Designing a minibinder against ketosteroid isomerase

The target is ketosteroid isomerase from Mesorhizobium sp., and the binder is a helical miniprotein of 68 residues.

Target sequence: MSDTPNVEAAKGFFEAQRGDGLDAAINGYVHPDFRFVVSCVCNDELRALIPWAGYEHRGCEGYRRLITLLFSEYQSLACETTRFTDAGNQVFVEGHFRLRHRETAKIAESDFLVRLEMRNGRIVMGQMYENTAAIAEARRAD

Starting binder: SDMTPEEIIDRLFELTYEALVAIEAGDPAARAIYEEIRRYLDDPEIEELYREEFGPVALRYLNRAMAQ

The predicted pose of the binder on its target:
């Protein structure tokens, strides 16, 4: 079965980000009203533990800040998207990551789910659900 | 100059990402990108804002990676 247009766009976004870079992914696949959330919004306790989680990152600049904060602390050892499910105006993306903290050398490993909202063939919102406990623990010294 | 501190910090997010990618790839362009970051950080107000936005890990990593 061929991918639907929304699944093709979602796959293109992740492939571009892995290959051609963040700007190519945003310019090719993202709606101007783009927003991204790691875990949830309005959670100051989570934000204190994980600087890029617990609030909404708005626009292309917000997403760039999120990705930069993440990779300023973590080296990516693996990031795989394993399943894309078309749900109409949404795409659900399953995957797995394995990250190493640049100072503690601890490993953060997680399955993840990303809920993408689609509008006119572009990604307008994303919400990443992951093992935030693993991320927070790997940032802790000792 | 014509950039606000906010605009400078947004530029520094772009440059920091580019430096991280270049370092991971072994791309010699990483040095030039790092030097541009350092020029912005010559302003102590901007350096303080950078440390507030990224925490201490990012700059320590960049400095260490470029020391070689």
């Amino acid at each position: 079965m061929s991918d639907t247009p929304n699944v093709e766009a979602a796959k293109g976004f992740f492939e571009a980000q892995r290959g051609d870079g963040l700007d190519a992914a945003i310019n090719g696949y993202v709606h101007p009203d783009f927003r991204f959330v790691v875990s949830c919004v309005c959670n100051d306790e989570l934000r204190a533990l994980i600087p890029w989680a617990g609030y909404e990152h708005r626009g292309c600049e917000g997403y760039r800040r999120l990705i930069t904060l993440l990779f300023s602390e973590y080296q990516s050892l693996a990031c795989e998207t394993t399943r894309f499910t078309d749900a109409g105006n949404q795409v659900f993306v399953e995957g797995h990551f394995r990250l190493r903290h640049r100072e503690t050398a601890k490993i953060a490993e997680s399955d993840f789910l990303v809920r993408l909202e689609m509008r006119n063939g572009r990604i307008v919102m994303g919400q990443m659900y992951e093992n935030t406990a693993a991320i927070a623990e790997a940032r802790r010294a000792d | 100059s014509d950039m606000t501190p906010e605009e400078i910090i947004d530029r520094l997010f772009e440059l920091t990402y580019e430096a991280l990618v270049a370092i991971e790839a072994g791309d010699p362009a990483a040095r030039a990108i790092y030097e541009e970051i350092r020029r912005y950080l010559d302003d102590p107000e901007i350096e303080e804002l950078y440390r507030e936005e990224f925490g201490p890990v990012a700059l320590r990593y960049l400095n260490r990676a470029m020391a070689q």

The site on the target spans helical residues Leu22, Arg65 and Ile67 to Glu73, strand residues Gln75 and His101, and loop residues Arg102 and Glu103. All structures and outcomes here are computed, and none is a laboratory measurement. Each mutant makes its substitutions in the running best, initially the starting binder, and is compared with it.

What happens on changing tyrosine 17 to aspartate and arginine 60 to glutamine?

Prediction: Binding is greatly reduced. The binder's Tyr17 lay against target Leu22, Ile67 and Thr68, and its Arg60 paired with target Glu103. The mutant cannot be placed reliably, perhaps because it gives up both a nonpolar contact and a salt bridge.

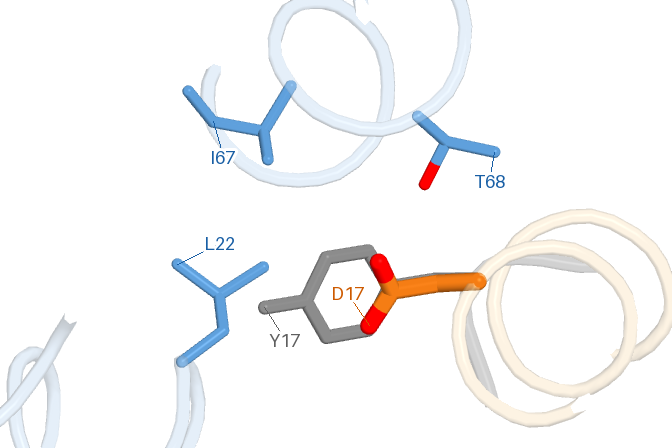
Tyrosine 17 to aspartate near target Leu22, Ile67 and Thr68, with the old side chain gray, the new one orange and target residues blue. Each close-up shows one of several predicted models, with close polar atoms joined by dashes; only those that persist from model to model count as bonds in the text.

What about tyrosine 61 to phenylalanine with asparagine 63 to aspartate?

Prediction: This mutant comes out ahead and becomes the running best. Without the hydroxyl, the binder's ring at 61 loses its hydrogen bond to target Arg102 but still rests against it, so that bond seems dispensable. Position 63 stays clear of the target, and the contacts do not explain the gain.

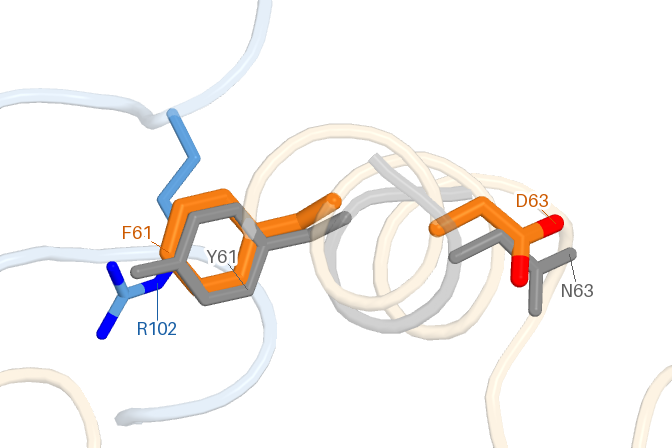
Tyrosine 61 to phenylalanine and asparagine 63 to aspartate, with target Arg102.

How does alanine 58 to valine with arginine 60 to tryptophan fare?

Prediction: It is much less likely to bind, by the model. The binder's Val58 meets target Ser72 more fully than alanine did, and Trp60 lies on target Arg102 and Glu103. But the salt bridge to Glu103 goes, and binder Phe54 leaves target Leu69. Added bulk may be a poor substitute for charge pairing.

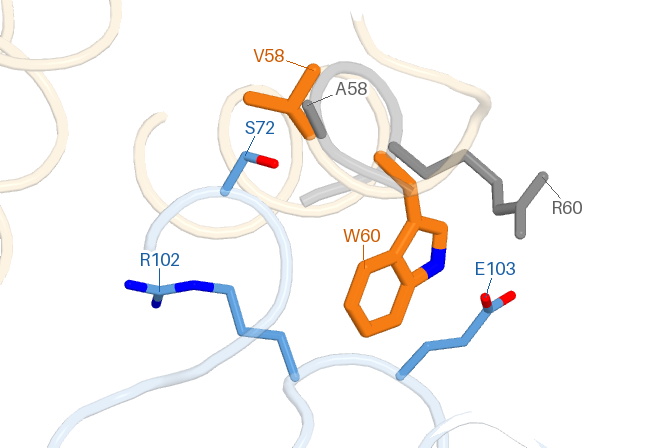
Arginine 60 to tryptophan and alanine 58 to valine, with target Ser72, Arg102 and Glu103.

What follows from phenylalanine 13 to arginine and alanine 19 to leucine?

Prediction: The mutant falls far behind. The binder's Phe13 covered target Arg65, Thr68 and Leu69. Arginine abandons the last two and pairs with target Glu61, while crowding the like charge of Arg65, which loses its salt bridge to binder Asp10. This patch probably suits a neutral ring. Binder position 19 makes no lasting contact.

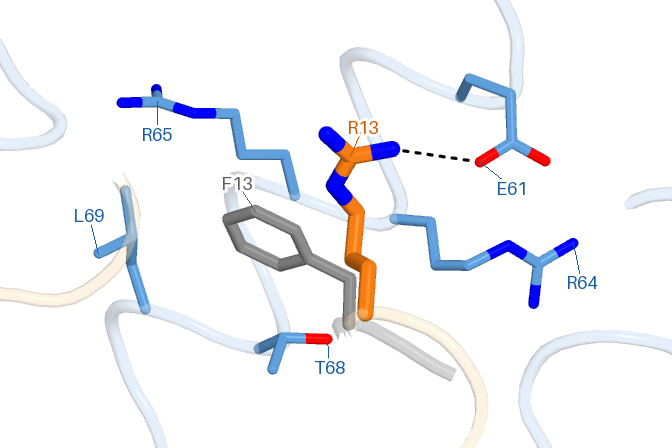
Phenylalanine 13 to arginine, with target Glu61, Arg64, Arg65, Thr68 and Leu69.

What does arginine 60 to methionine do alongside arginine 64 to tyrosine?

Prediction: Binding is expected to be far weaker, with no dependable pose. Both binder arginines paired with target Glu103, and the one at 64 also hydrogen-bonded to the backbone of target Arg102. Neutral replacements presumably leave this loop without its charge partners.

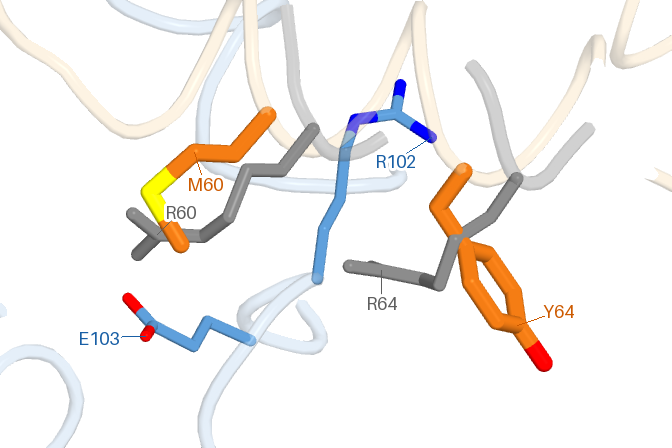
Arginine 60 to methionine and arginine 64 to tyrosine, with target Arg102 and Glu103.

And glutamate 24 to histidine with phenylalanine 61 to glutamine?

Prediction: Binding drops sharply, and the model finds no convincing placement. The binder's Glu24 formed a salt bridge with target Arg102 while Phe61 lay against it, so the pair likely weakens both holds on that side chain.

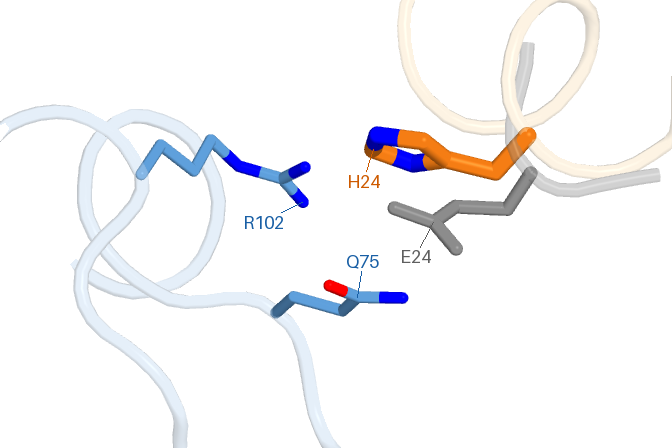
Glutamate 24 to histidine, with target Gln75 and Arg102.

Where does glutamate 24 to aspartate with alanine 58 to proline land?

Prediction: Binding is improved, and both substitutions enter the running best. The binder's shorter Asp24 keeps the salt bridge to target Arg102 and also touches target Gln75. Pro58 sits on target Ser72, which alanine only grazed. Binder Leu20 gains contact with Arg102, and binder Phe54 with Ser72. This suggests a closer fit, though neither substitution can be credited alone.

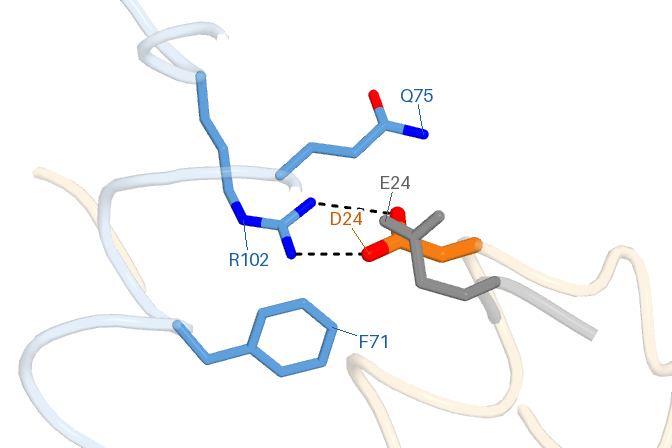
Glutamate 24 to aspartate, with target Phe71, Gln75 and Arg102.

What is the effect of tyrosine 17 to tryptophan and arginine 64 to methionine?

Prediction: The mutant is predicted to bind more weakly. The binder's Trp17 meets the same target residues as tyrosine: Leu22, Ile67, Thr68 and Phe71. Methionine cannot supply arginine's hydrogen bond to the backbone of target Arg102, a plausible cost, and binder Leu20 also parts from Arg102.

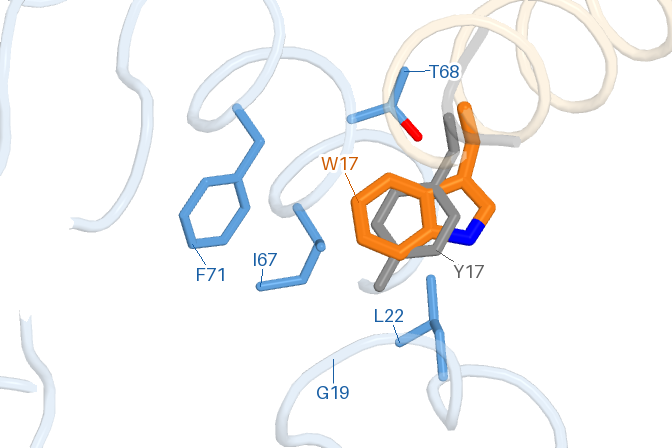
Tyrosine 17 to tryptophan, with target Leu22, Ile67, Thr68 and Phe71.

How about arginine 11 to glutamate and aspartate 24 to arginine?

Prediction: This pair comes out behind. Binder position 11 has no stable contact either way. Reversing the charge at 24 loses target Gln75 and the salt bridge to target Arg102, which probably repels the new arginine.

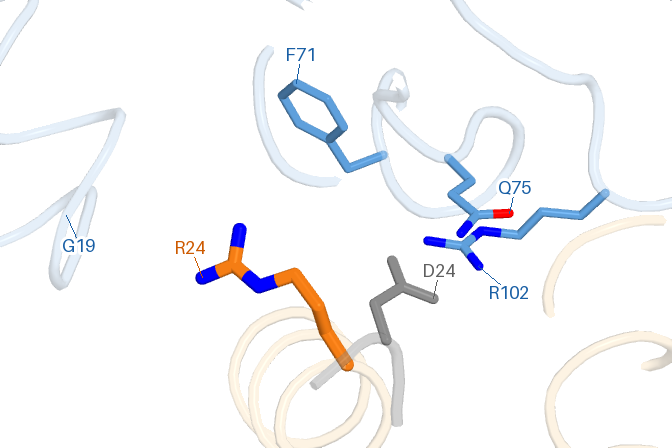
Aspartate 24 to arginine, with target Phe71, Gln75 and Arg102.

What comes of phenylalanine 13 to asparagine with tyrosine 17 to tryptophan?

Prediction: Binding is heavily reduced. The binder's Asn13 hydrogen-bonds to target Thr68 but leaves target Leu69, and Trp17 now misses Thr68. Binder Leu20, Phe54 and Val57 each lose a contact too. The earlier tryptophan mutant suffered less, hinting that the missing ring at 13 matters.

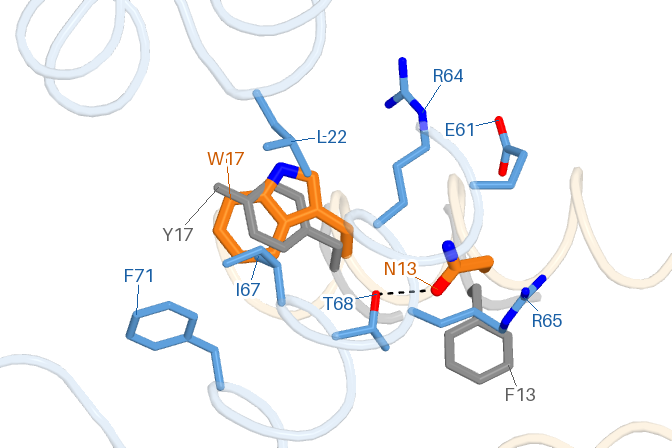
Tyrosine 17 to tryptophan and phenylalanine 13 to asparagine, with target Leu22, Arg65, Ile67, Thr68 and Phe71.

What if phenylalanine 54 goes to histidine and proline 58 to tyrosine?

Prediction: The model finds binding less likely. The binder's Phe54 covered target Thr68, Leu69 and Ser72, whereas the more polar histidine holds none of them, and Tyr58 only brushes Ser72. New salt bridges, from binder Glu14 to target Arg64 and binder Arg64 to target Glu103, apparently fail to compensate.

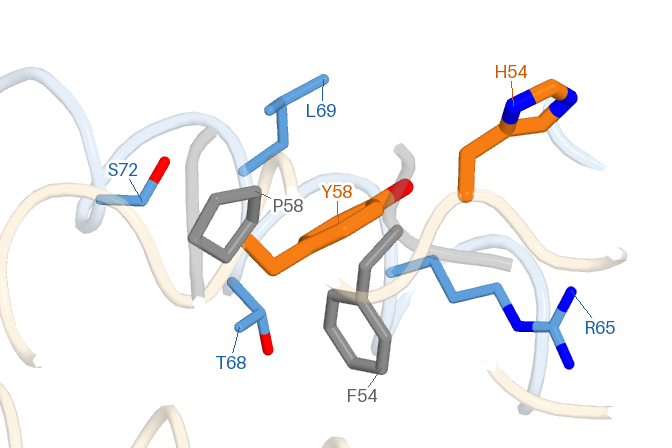
Phenylalanine 54 to histidine and proline 58 to tyrosine, with target Arg65, Thr68, Leu69 and Ser72, the old binder overlaid on the new pose.

How does aspartate 24 to serine with proline 58 to tyrosine compare?

Prediction: It trails by a wide margin and has no trustworthy pose. Serine lacks the charge that paired with target Arg102, and tyrosine may be too large for proline's place on target Ser72.

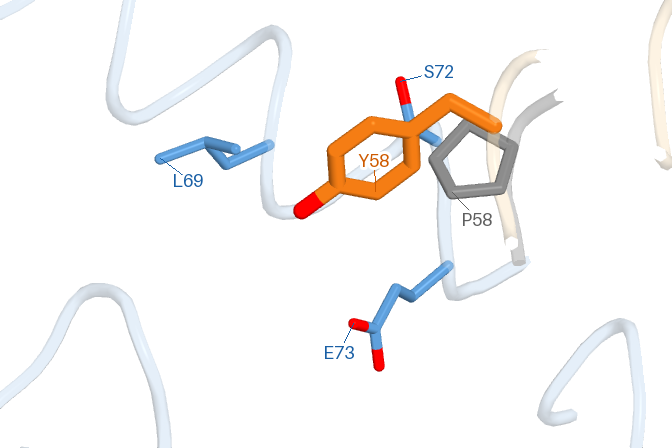
Proline 58 to tyrosine, with target Leu69, Ser72 and Glu73.

What about aspartate 24 to arginine with phenylalanine 54 to isoleucine?

Prediction: Much weaker binding is expected. The binder's Arg24 again loses target Gln75 and Arg102, while Ile54 leaves target Thr68 and only skims Leu69 and Ser72. The reversed charge alongside a different partner cost less, so a branched side chain may be a poor stand-in for the flat ring.

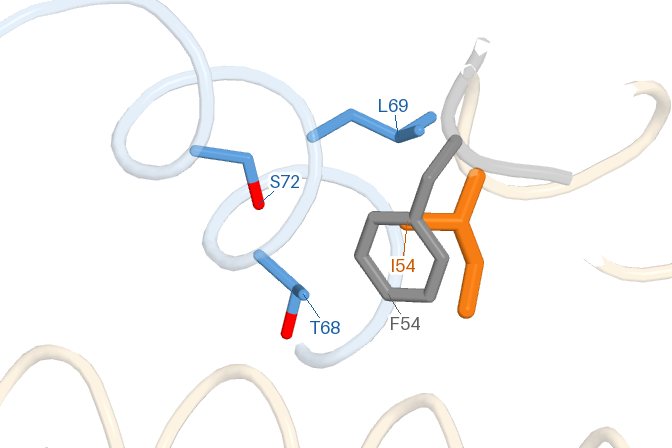
Phenylalanine 54 to isoleucine, with target Thr68, Leu69 and Ser72.

What results from isoleucine 9 to methionine and leucine 20 to valine?

Prediction: The mutant is predicted to bind more tightly and takes over as the running best. Binder position 9 remains out of contact. The smaller Val20 keeps target Phe71 and Arg102 but releases Ser72. No contact is gained, so the reason is unclear.

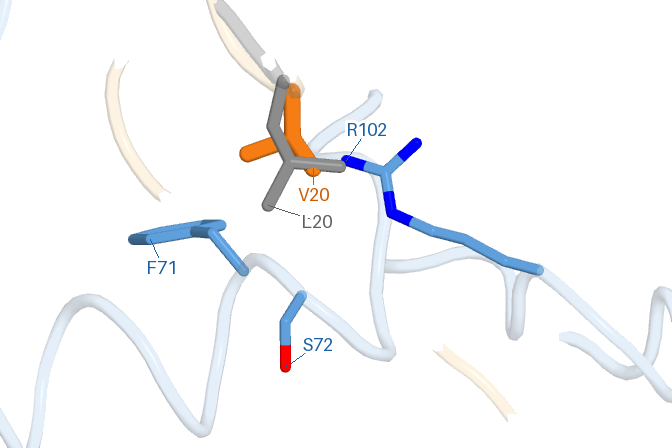
Leucine 20 to valine, with target Phe71, Ser72 and Arg102.

And proline 58 to leucine with phenylalanine 61 to methionine?

Prediction: Binding becomes far less likely. The new side chains still meet target Ser72 and Arg102, respectively. However, binder Val20 and Arg64 let go of Arg102, and binder Val57 leaves target Glu73. The more flexible replacements may position their neighbors less well.

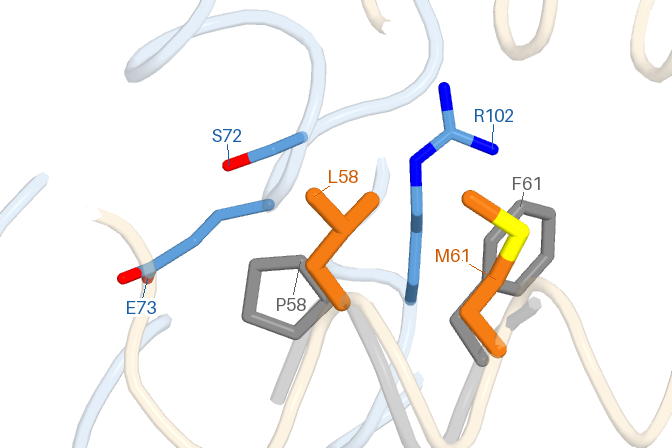
Proline 58 to leucine and phenylalanine 61 to methionine, with target Ser72, Glu73 and Arg102.

What happens with phenylalanine 13 to leucine and glutamate 53 to serine?

Prediction: The pair comes out far behind. The binder's Leu13 keeps target Arg65 and Thr68 but trades Leu69 for target Arg64. Ser53 forms a backbone hydrogen bond with Arg65, where glutamate merely grazed Leu69. Binder Val20, Asp24 and Phe54 all shed contacts, suggesting that nonpolar character alone is not enough at 13.

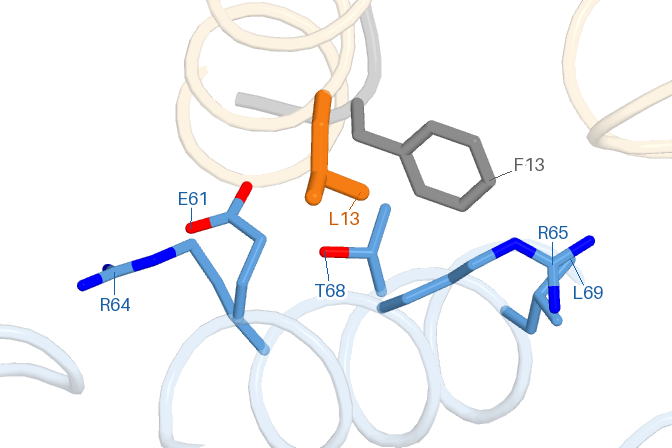
Phenylalanine 13 to leucine, with target Glu61, Arg64, Arg65, Thr68 and Leu69.

How does phenylalanine 54 to tryptophan with arginine 64 to lysine do?

Prediction: Binding is greatly reduced. The binder's Trp54 shifts from target Ser72 toward Arg65, and binder Phe13 loses target Arg65, Thr68 and Leu69, as if crowded out. Lysine keeps the positive charge but not the hydrogen bond to the backbone of target Arg102.

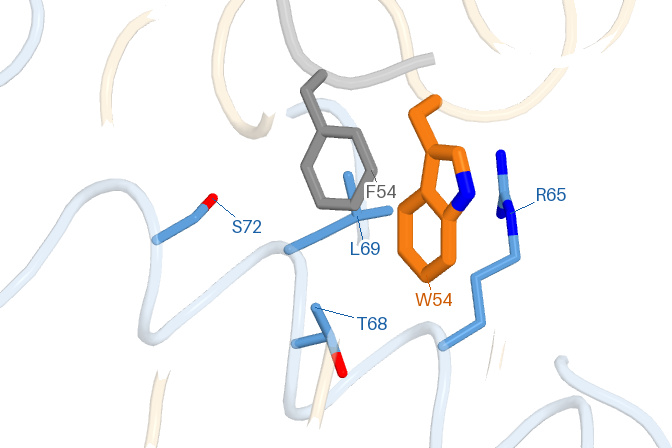
Phenylalanine 54 to tryptophan, with target Arg65, Thr68, Leu69 and Ser72.

The best design overall carries tyrosine 61 to phenylalanine, asparagine 63 to aspartate, glutamate 24 to aspartate, alanine 58 to proline, isoleucine 9 to methionine and leucine 20 to valine. It comes out far ahead of the start in the prediction, with a confidently modelled interface.

Final binder: SDMTPEEIMDRLFELTYEAVVAIDAGDPAARAIYEEIRRYLDDPEIEELYREEFGPVPLRFLDRAMAQ

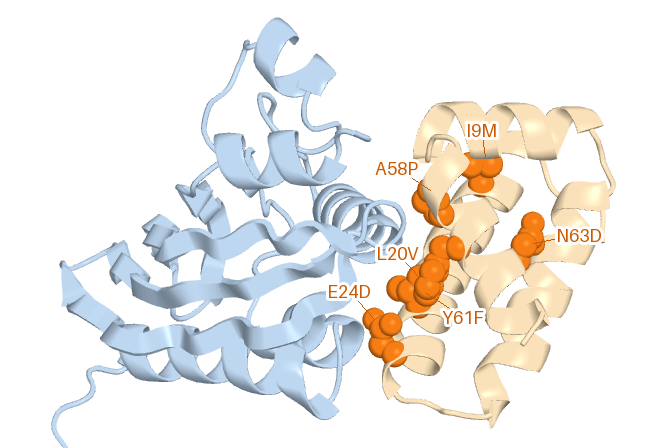
The final complex, with the target pale blue, the binder pale orange and side chains that differ from the start as orange spheres.

Because substitutions come in pairs, lessons about single positions are inferences. Over the target helix around Thr68 and Leu69, the predictions favor phenylalanines at binder positions 13 and 54, with Tyr17 reaching target Leu22 and Ile67. They favor compact nonpolar side chains nearby: binder Val20 on target Phe71, and binder Pro58 on target Ser72.

At the target's loop, they favor an acid at binder position 24 and a ring at 61 against Arg102, plus arginines at 60 and 64 for Glu103 and the loop backbone. Binder Asp10, Thr16 and Val57 also meet the target but are never varied. The predictions argue against replacing the rings at 13 and 54, putting bulk at 58, removing or reversing the charge at 24, and giving up either of those arginines.